Reading substitutions in a minibinder against FlgB

The starting design is a 64-residue minibinder that lays two helices against a mostly helical surface of its target, the flagellar basal body rod protein FlgB from Chthonomonadetes. Every structure here, and every gain, loss or neutral effect, is a computational estimate rather than a measurement.

Target sequence: MLDRILEPRALQAAAAALDGLSARHAAIADNIANVNTPGYKRKDVLFEAQLEEALETSSPGSRLPALKPQVVRDTATTLRTDGNNVDIEREAVALAENSIRYEAVTEYVAGFFSNLKQIINGAK

Starting design: MSEELKKLLKELEPLIDEYQSTDKELKKAKGKDKEKLFEELRAILKEIIKTKEKIQKVIEREKQ

Modelled complex:
Amino acid sequence: MLDRILEPRALQAAAAALDGLSARHAAIADNIANVNTPGYKRKDVLFEAQLEEALETSSPGSRLPALKPQVVRDTATTLRTDGNNVDIEREAVALAENSIRYEAVTEYVAGFFSNLKQIINGAK
Amino acid sequence: MSEELKKLLKELEPLIDEYQSTDKELKKAKGKDKEKLFEELRAILKEIIKTKEKIQKVIEREKQ
């Protein structure tokens, strides 16, 4: 019973995912705020590959290493003559997708806790 | 079960309840309210993980 409460990977992976999604949300919001800033290069946040690699290379019973979402700028593209590459419609879609992913992770955690509470109460 | 472990399990239960209550509010929320609830859920989850780690340490110590 207590071993299920102590499952180390699921909650740590969820927390890391929320950290990455929160950082990406902020980056997308910054992009939108700079849609008219001459020369601005949009930001992105990379974290899923890093998280996936950590899950593949660590032991299931071990703690995940601390992961930092990686903020990068897209300097390879232009959209406007002033060098700004913010596409507001694409940023709005990215923001909506990020929110959906965030909700999926939070709902997964809520379901995990519902199951855990039933096990704890049933053990009484 | 030790008194320290019982205390930690009692601390864990209301955090789980708070997470689940906040998650229900998230499903109704929009805009800025949703963003605030995202951050609250993230913070609550981190507290749950912290408490879980304390429980793990107590269990490890008491095995000896």

The binder's first helix runs along the target from Thr106 to Lys117. Its second helix reaches the target's Leu2 to His25 stretch as well as Tyr102 and its neighbours. Each design below makes one substitution in the binder and is compared with the reference, the best design so far, which is initially the starting design.

If we change Ile48 to Val, should we expect the binder to improve?

Result: Yes, improvement is expected. Both side chains pack against target Phe113 from the second helix. Elsewhere, binder Leu12 gains contact with target Ile120, while binder Gln20 loses its hydrogen bond to target Lys117. The smaller residue may let the helices settle differently, but the contacts give no clear explanation. Val48 is carried forward in the new reference.

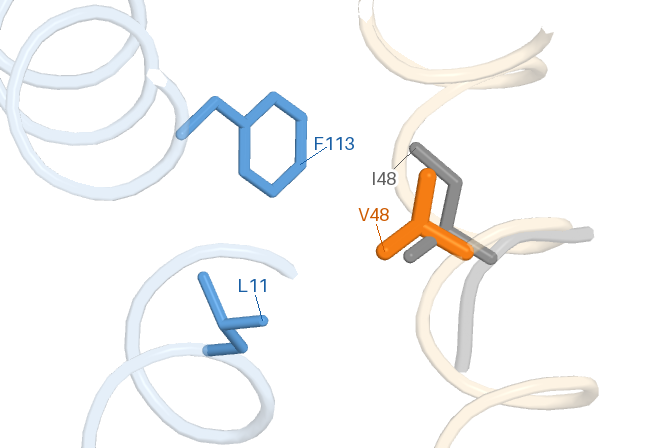
Ile48 to Val beside target Leu11 and Phe113, with the old side chain gray, the new one orange and target residues blue, as in all close-ups. Here and below, any dashes link polar atoms that lie close in one sampled model; the discussion ignores those that don't recur across predictions.

Is the Arg42 to Met variant a weaker or stronger partner for the target?

Result: Much weaker, the prediction says. From the second helix, arginine packs on target Leu18 and Ser22, hydrogen-bonds to that serine and forms a salt bridge with target Asp19. Methionine touches Leu18 and Asp19 but supplies neither polar interaction. This site seems to need a charged tip as well as a long side chain.

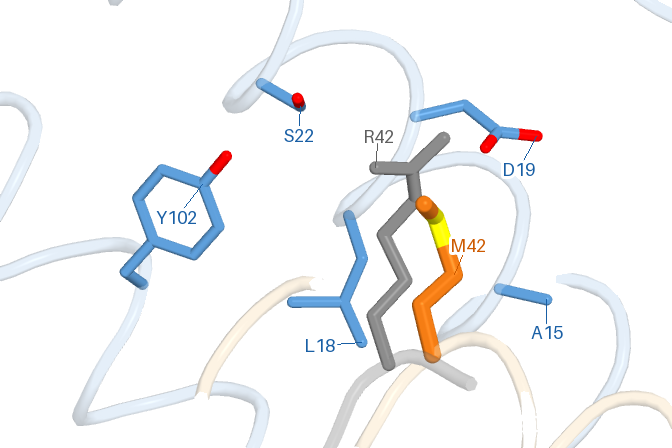
Arg42 to Met, with target Ala15, Leu18, Asp19, Ser22 and Tyr102.

Could you say whether Leu45 to Arg is a favourable change for binding?

Result: No, it is predicted to be strongly unfavourable. Leucine, midway along the second helix, sits in a nonpolar patch formed by target Leu11, Ala14, Ala15, Val109 and Phe113. Arginine instead touches Ala15 and Leu18 and pairs with target Asp19. The new salt bridge apparently cannot repay the lost hydrophobic packing.

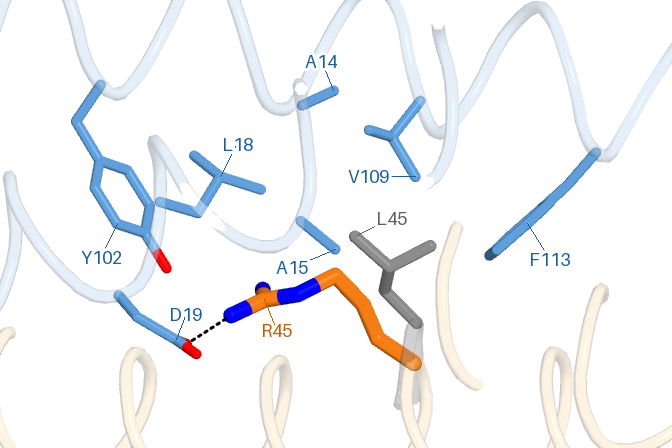
Leu45 to Arg, with target Ala14, Ala15, Leu18, Asp19, Tyr102, Val109 and Phe113.

If we change Lys27 to Ser, should we expect an improvement?

Result: No, expect no meaningful change. In the reference, this first-helix lysine forms a salt bridge with target Glu107, whereas serine makes no lasting contact. The charge pair seems dispensable, perhaps because water competes well for it. The reference keeps Lys27.

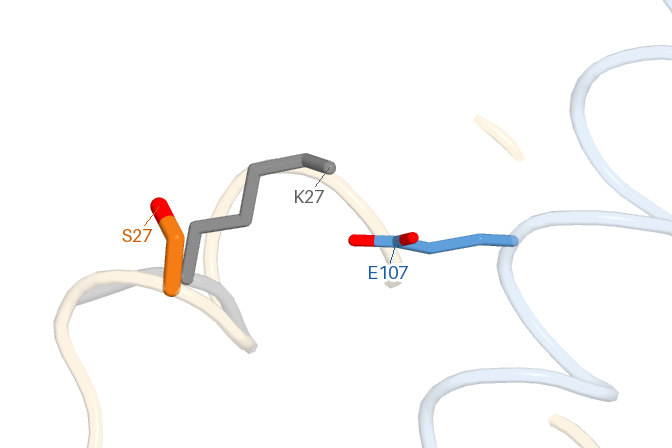
Lys27 to Ser, with target Glu107.

Does Gln56 to Asn make a weaker or stronger partner?

Result: Neither, as modelled. Both amides only graze target Leu6 from late in the second helix, so the shorter side chain probably has little to lose. Gln56 stays.

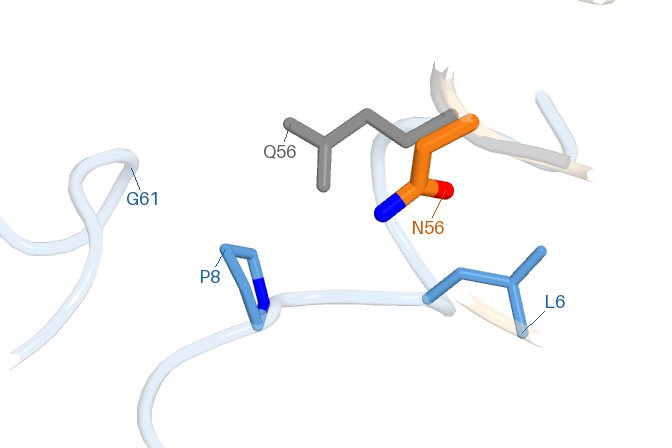
Gln56 to Asn, with target Leu6, Pro8 and Gly61.

Is Tyr19 to Phe a favourable change for binding?

Result: It is predicted to be neutral. This first-helix tyrosine packs on target Val109, Ala110 and Phe113 and hydrogen-bonds to the backbone of target Thr106. Phenylalanine gives up that bond but keeps the packing and also rests against Thr106. The hydroxyl therefore looks optional, though the reference retains it.

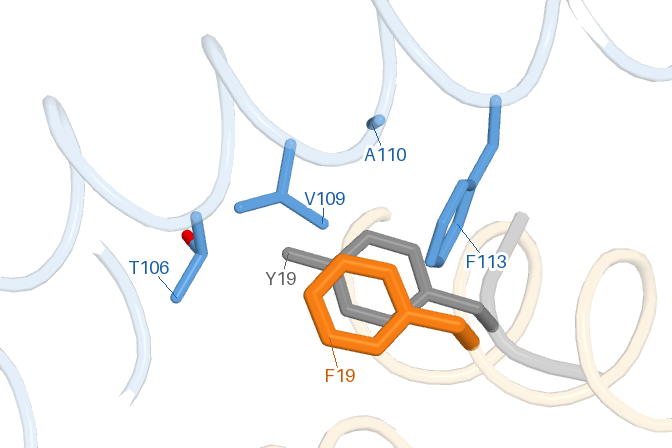
Tyr19 to Phe, with target Thr106, Val109, Ala110 and Phe113.

If we introduce Leu45 to Asn, should we expect the binder to improve?

Result: No, expect a large decline. Asparagine only brushes the target residues that leucine packs against, from Leu11 to Phe113. Although similar in size, it is polar, and an amide probably finds little here to replace the water it sheds. As with arginine, the nonpolar patch is left poorly covered.

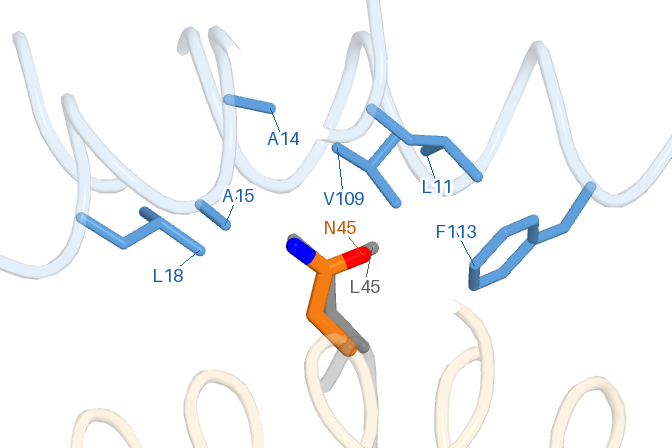
Leu45 to Asn, with target Leu11, Ala14, Ala15, Leu18, Val109 and Phe113.

Is the Glu35 to Lys variant a weaker or stronger partner?

Result: Apparently neither, in the prediction. Early in the second helix, glutamate both packs on and hydrogen-bonds to target His25, while lysine only packs there. Tolerance of a charge reversal suggests that neither the charge nor the bond matters much. Glu35 stays.

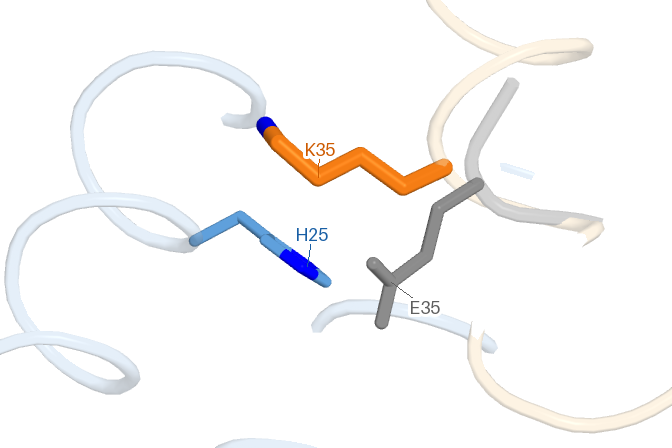
Glu35 to Lys, with target His25.

Could you say whether Lys46 to Leu favours binding?

Result: No, it is computed to be unfavourable. This second-helix lysine joins binder Arg42 in pairing with target Asp19. Leucine loses the salt bridge and makes only glancing contact with target Ala15. The likely cost is replacing a polar partner for the aspartate with a group that cannot bond to it.

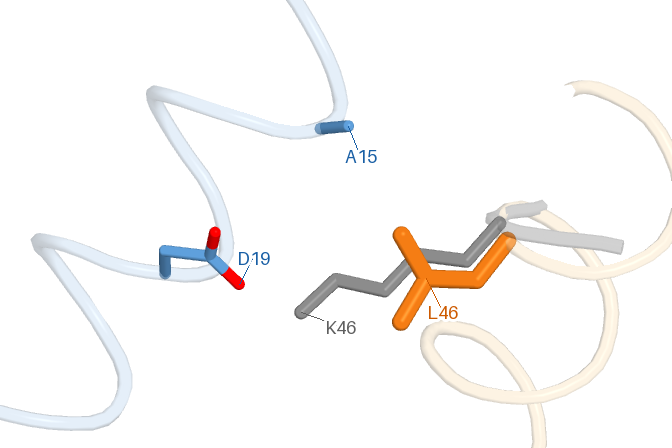
Lys46 to Leu, with target Ala15 and Asp19.

If we change Lys63 to His, should we expect an improvement?

Result: No, expect essentially no change. Neither residue holds a persistent contact with the target in this comparison, which plausibly explains the indifference at the binder's C-terminal end. Lys63 stays.

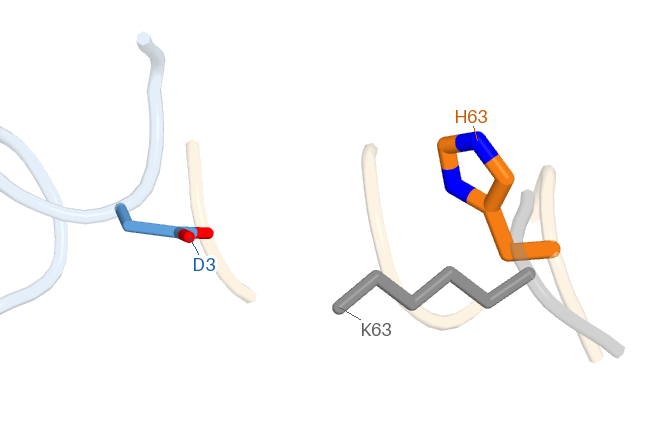
Lys63 to His, with target Asp3.

Does Tyr19 to Gln give a weaker or stronger partner?

Result: Far weaker, as modelled. Glutamine keeps contact with target Phe113 but loses the packing on target Val109 and Ala110 and the bond to the Thr106 backbone. Since phenylalanine manages without that bond, the missing aromatic ring is the more likely cause.

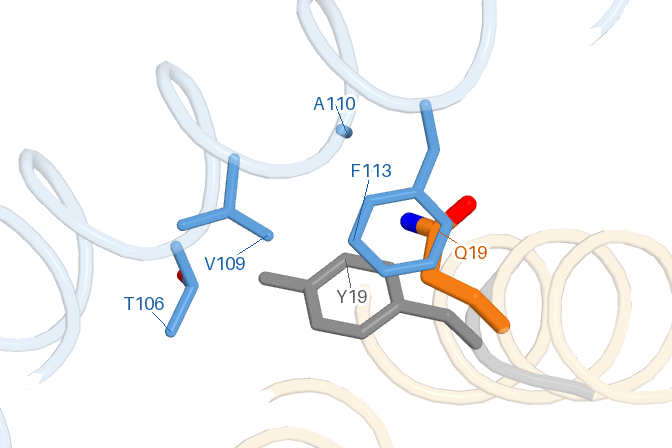
Tyr19 to Gln, with target Thr106, Val109, Ala110 and Phe113.

Is Phe38 to Val a favourable change for binding?

Result: No, the prediction is unfavourable. From the second helix, phenylalanine packs on target Ser99, Tyr102 and Glu103, with a backbone hydrogen bond involving Tyr102. Valine retains only the packing on Tyr102. It is nonpolar too, but seems too small to span this surface.

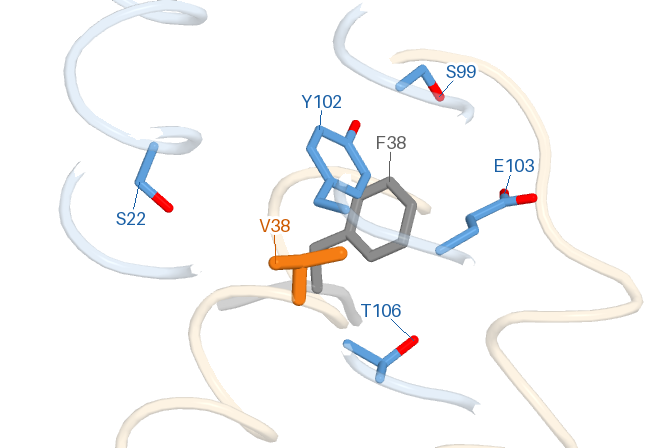
Phe38 to Val, with target Ser22, Ser99, Tyr102, Glu103 and Thr106.

If we introduce Phe38 to Trp, should we expect the binder to improve?

Result: Yes, improvement is expected. Tryptophan preserves phenylalanine's contacts, extends to target His25 and adds a hydrogen bond to target Glu103. Together with the valine result, this suggests that the site rewards a broad ring, with the indole NH as a possible bonus. Trp38 joins Val48 in the new reference.

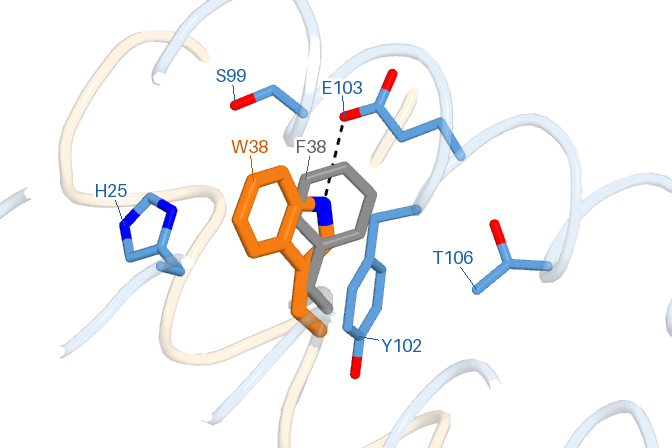
Phe38 to Trp, with target His25, Ser99, Tyr102, Glu103 and Thr106.

Is the Ile16 to Met variant a weaker or stronger partner?

Result: Neither, by the computed comparison. Both residues pack from the first helix on target Phe113, Leu116 and Lys117. Contacts shift elsewhere, but this site appears to accept either a branched or a flexible hydrophobic chain. Ile16 stays.

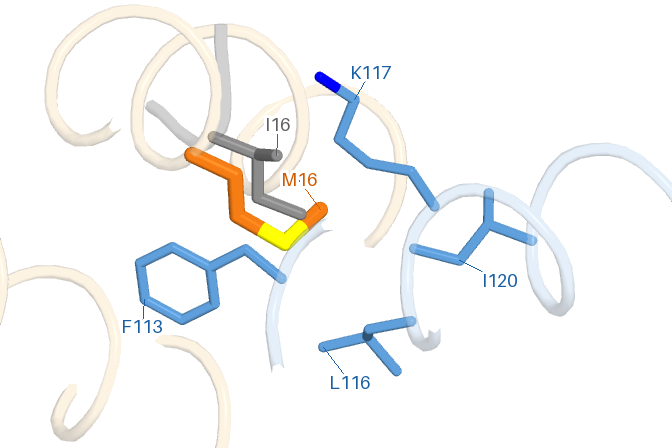
Ile16 to Met, with target Phe113, Leu116, Lys117 and Ile120.

Could you say whether Lys52 to Met is a favourable change?

Result: Yes, it is predicted to favour binding. In the reference, this second-helix lysine packs on target Ile5 and Leu6 and hydrogen-bonds to the backbone of target Glu7. Methionine drops that bond and settles against target Leu6, Pro8 and Leu11. An uncharged chain of similar length probably suits these nonpolar neighbours better, although nearby contacts also rearrange. Met52 is carried forward with Trp38 and Val48.

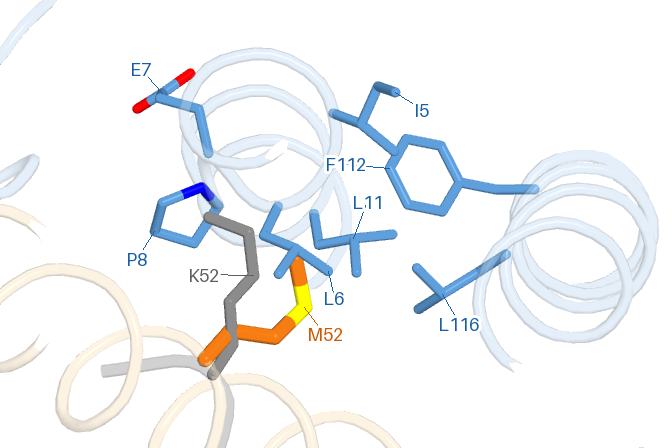
Lys52 to Met, with target Ile5, Leu6, Glu7, Pro8, Leu11, Phe112 and Leu116.

If we change Leu41 to Tyr, should we expect an improvement?

Result: No, expect a steep decline. Both residues pack from the second helix on target Thr106, and tyrosine even adds a hydrogen bond to its backbone. However, binder Trp38 and Leu26 lose their contacts with target Glu103. The bulkier ring may be crowding its neighbours out of position.

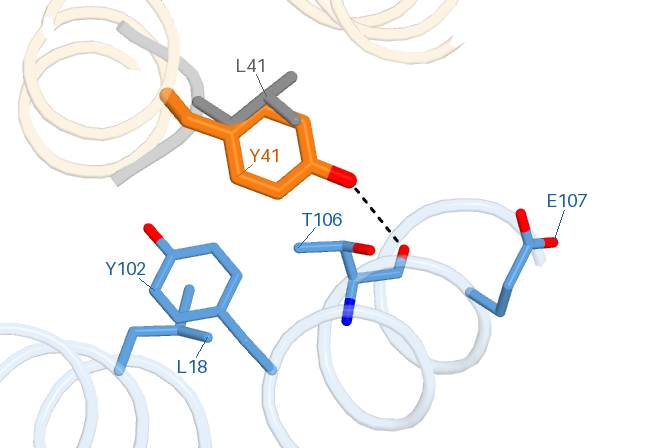
Leu41 to Tyr, with target Leu18, Tyr102, Thr106 and Glu107.

With Trp38 and Met52 now present, does Leu45 to Asn give a weaker or stronger partner?

Result: Much weaker again, as predicted for the earlier reference. Leucine packs on target Leu11, Ala14, Ala15 and Val109, and asparagine keeps only Leu11. The gains elsewhere do not seem to relieve the need for a hydrophobic side chain here.

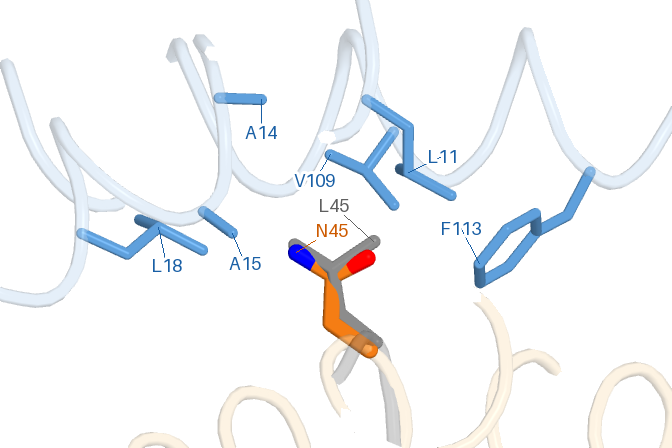
Leu45 to Asn, with target Leu11, Ala14, Ala15, Leu18, Val109 and Phe113.

Is Lys46 to His a favourable change for binding?

Result: Neutral, the prediction says. Histidine replaces the salt bridge to target Asp19 with a hydrogen bond and also packs on target Ala15. Set beside the leucine result, this implies that a polar partner for Asp19 matters more than a full positive charge. Lys46 stays.

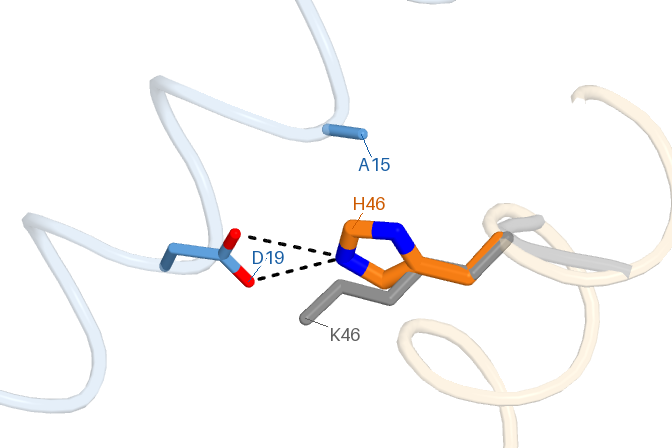
Lys46 to His, with target Ala15 and Asp19.

If we introduce Tyr19 to Ile, should we expect the binder to improve?

Result: No, expect a large decline. Like glutamine, isoleucine holds on to target Phe113 but loses target Thr106, Val109 and Ala110. Hydrophobicity alone seems insufficient without the reach and flat face of an aromatic ring.

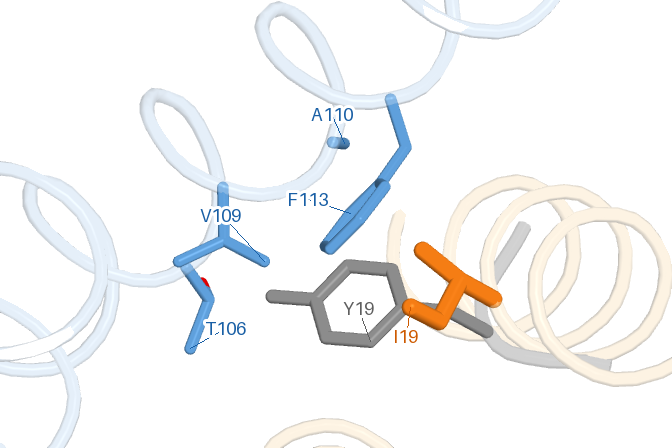
Tyr19 to Ile, with target Thr106, Val109, Ala110 and Phe113.

The best design overall combines Ile48 to Val, Phe38 to Trp and Lys52 to Met. It is predicted to be a far better partner than the starting design, and its interface is modelled with confidence.

Final design: MSEELKKLLKELEPLIDEYQSTDKELKKAKGKDKEKLWEELRAILKEVIKTMEKIQKVIEREKQ

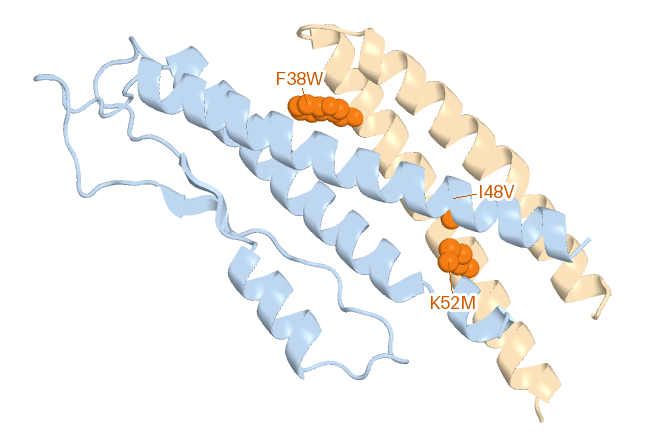
The final complex, with the target pale blue, the binder pale orange and the side chains that differ from the start as orange spheres.

For this target, the predictions favour a nonpolar core built on binder positions 19, 38 and 45. Position 19 wants an aromatic ring, Tyr or Phe, across target Val109, Ala110 and Phe113. Position 38 does best with Trp, spanning target His25, Ser99, Tyr102 and Glu103, and position 45 with Leu against target Leu11, Ala14, Ala15 and Val109. Around these, the predictions prefer Leu at 41, Val at 48 and Met at 52. Beside the core, target Asp19 calls for polar partners: Arg at binder position 42, and Lys or His at 46.

The substitutions tried at binder positions 16, 27, 35, 56 and 63 make little predicted difference. The changes to avoid are polar or charged residues at 45, loss of the ring at 19, a small residue at 38, a bulky ring at 41, and nonpolar replacements for the residues facing target Asp19.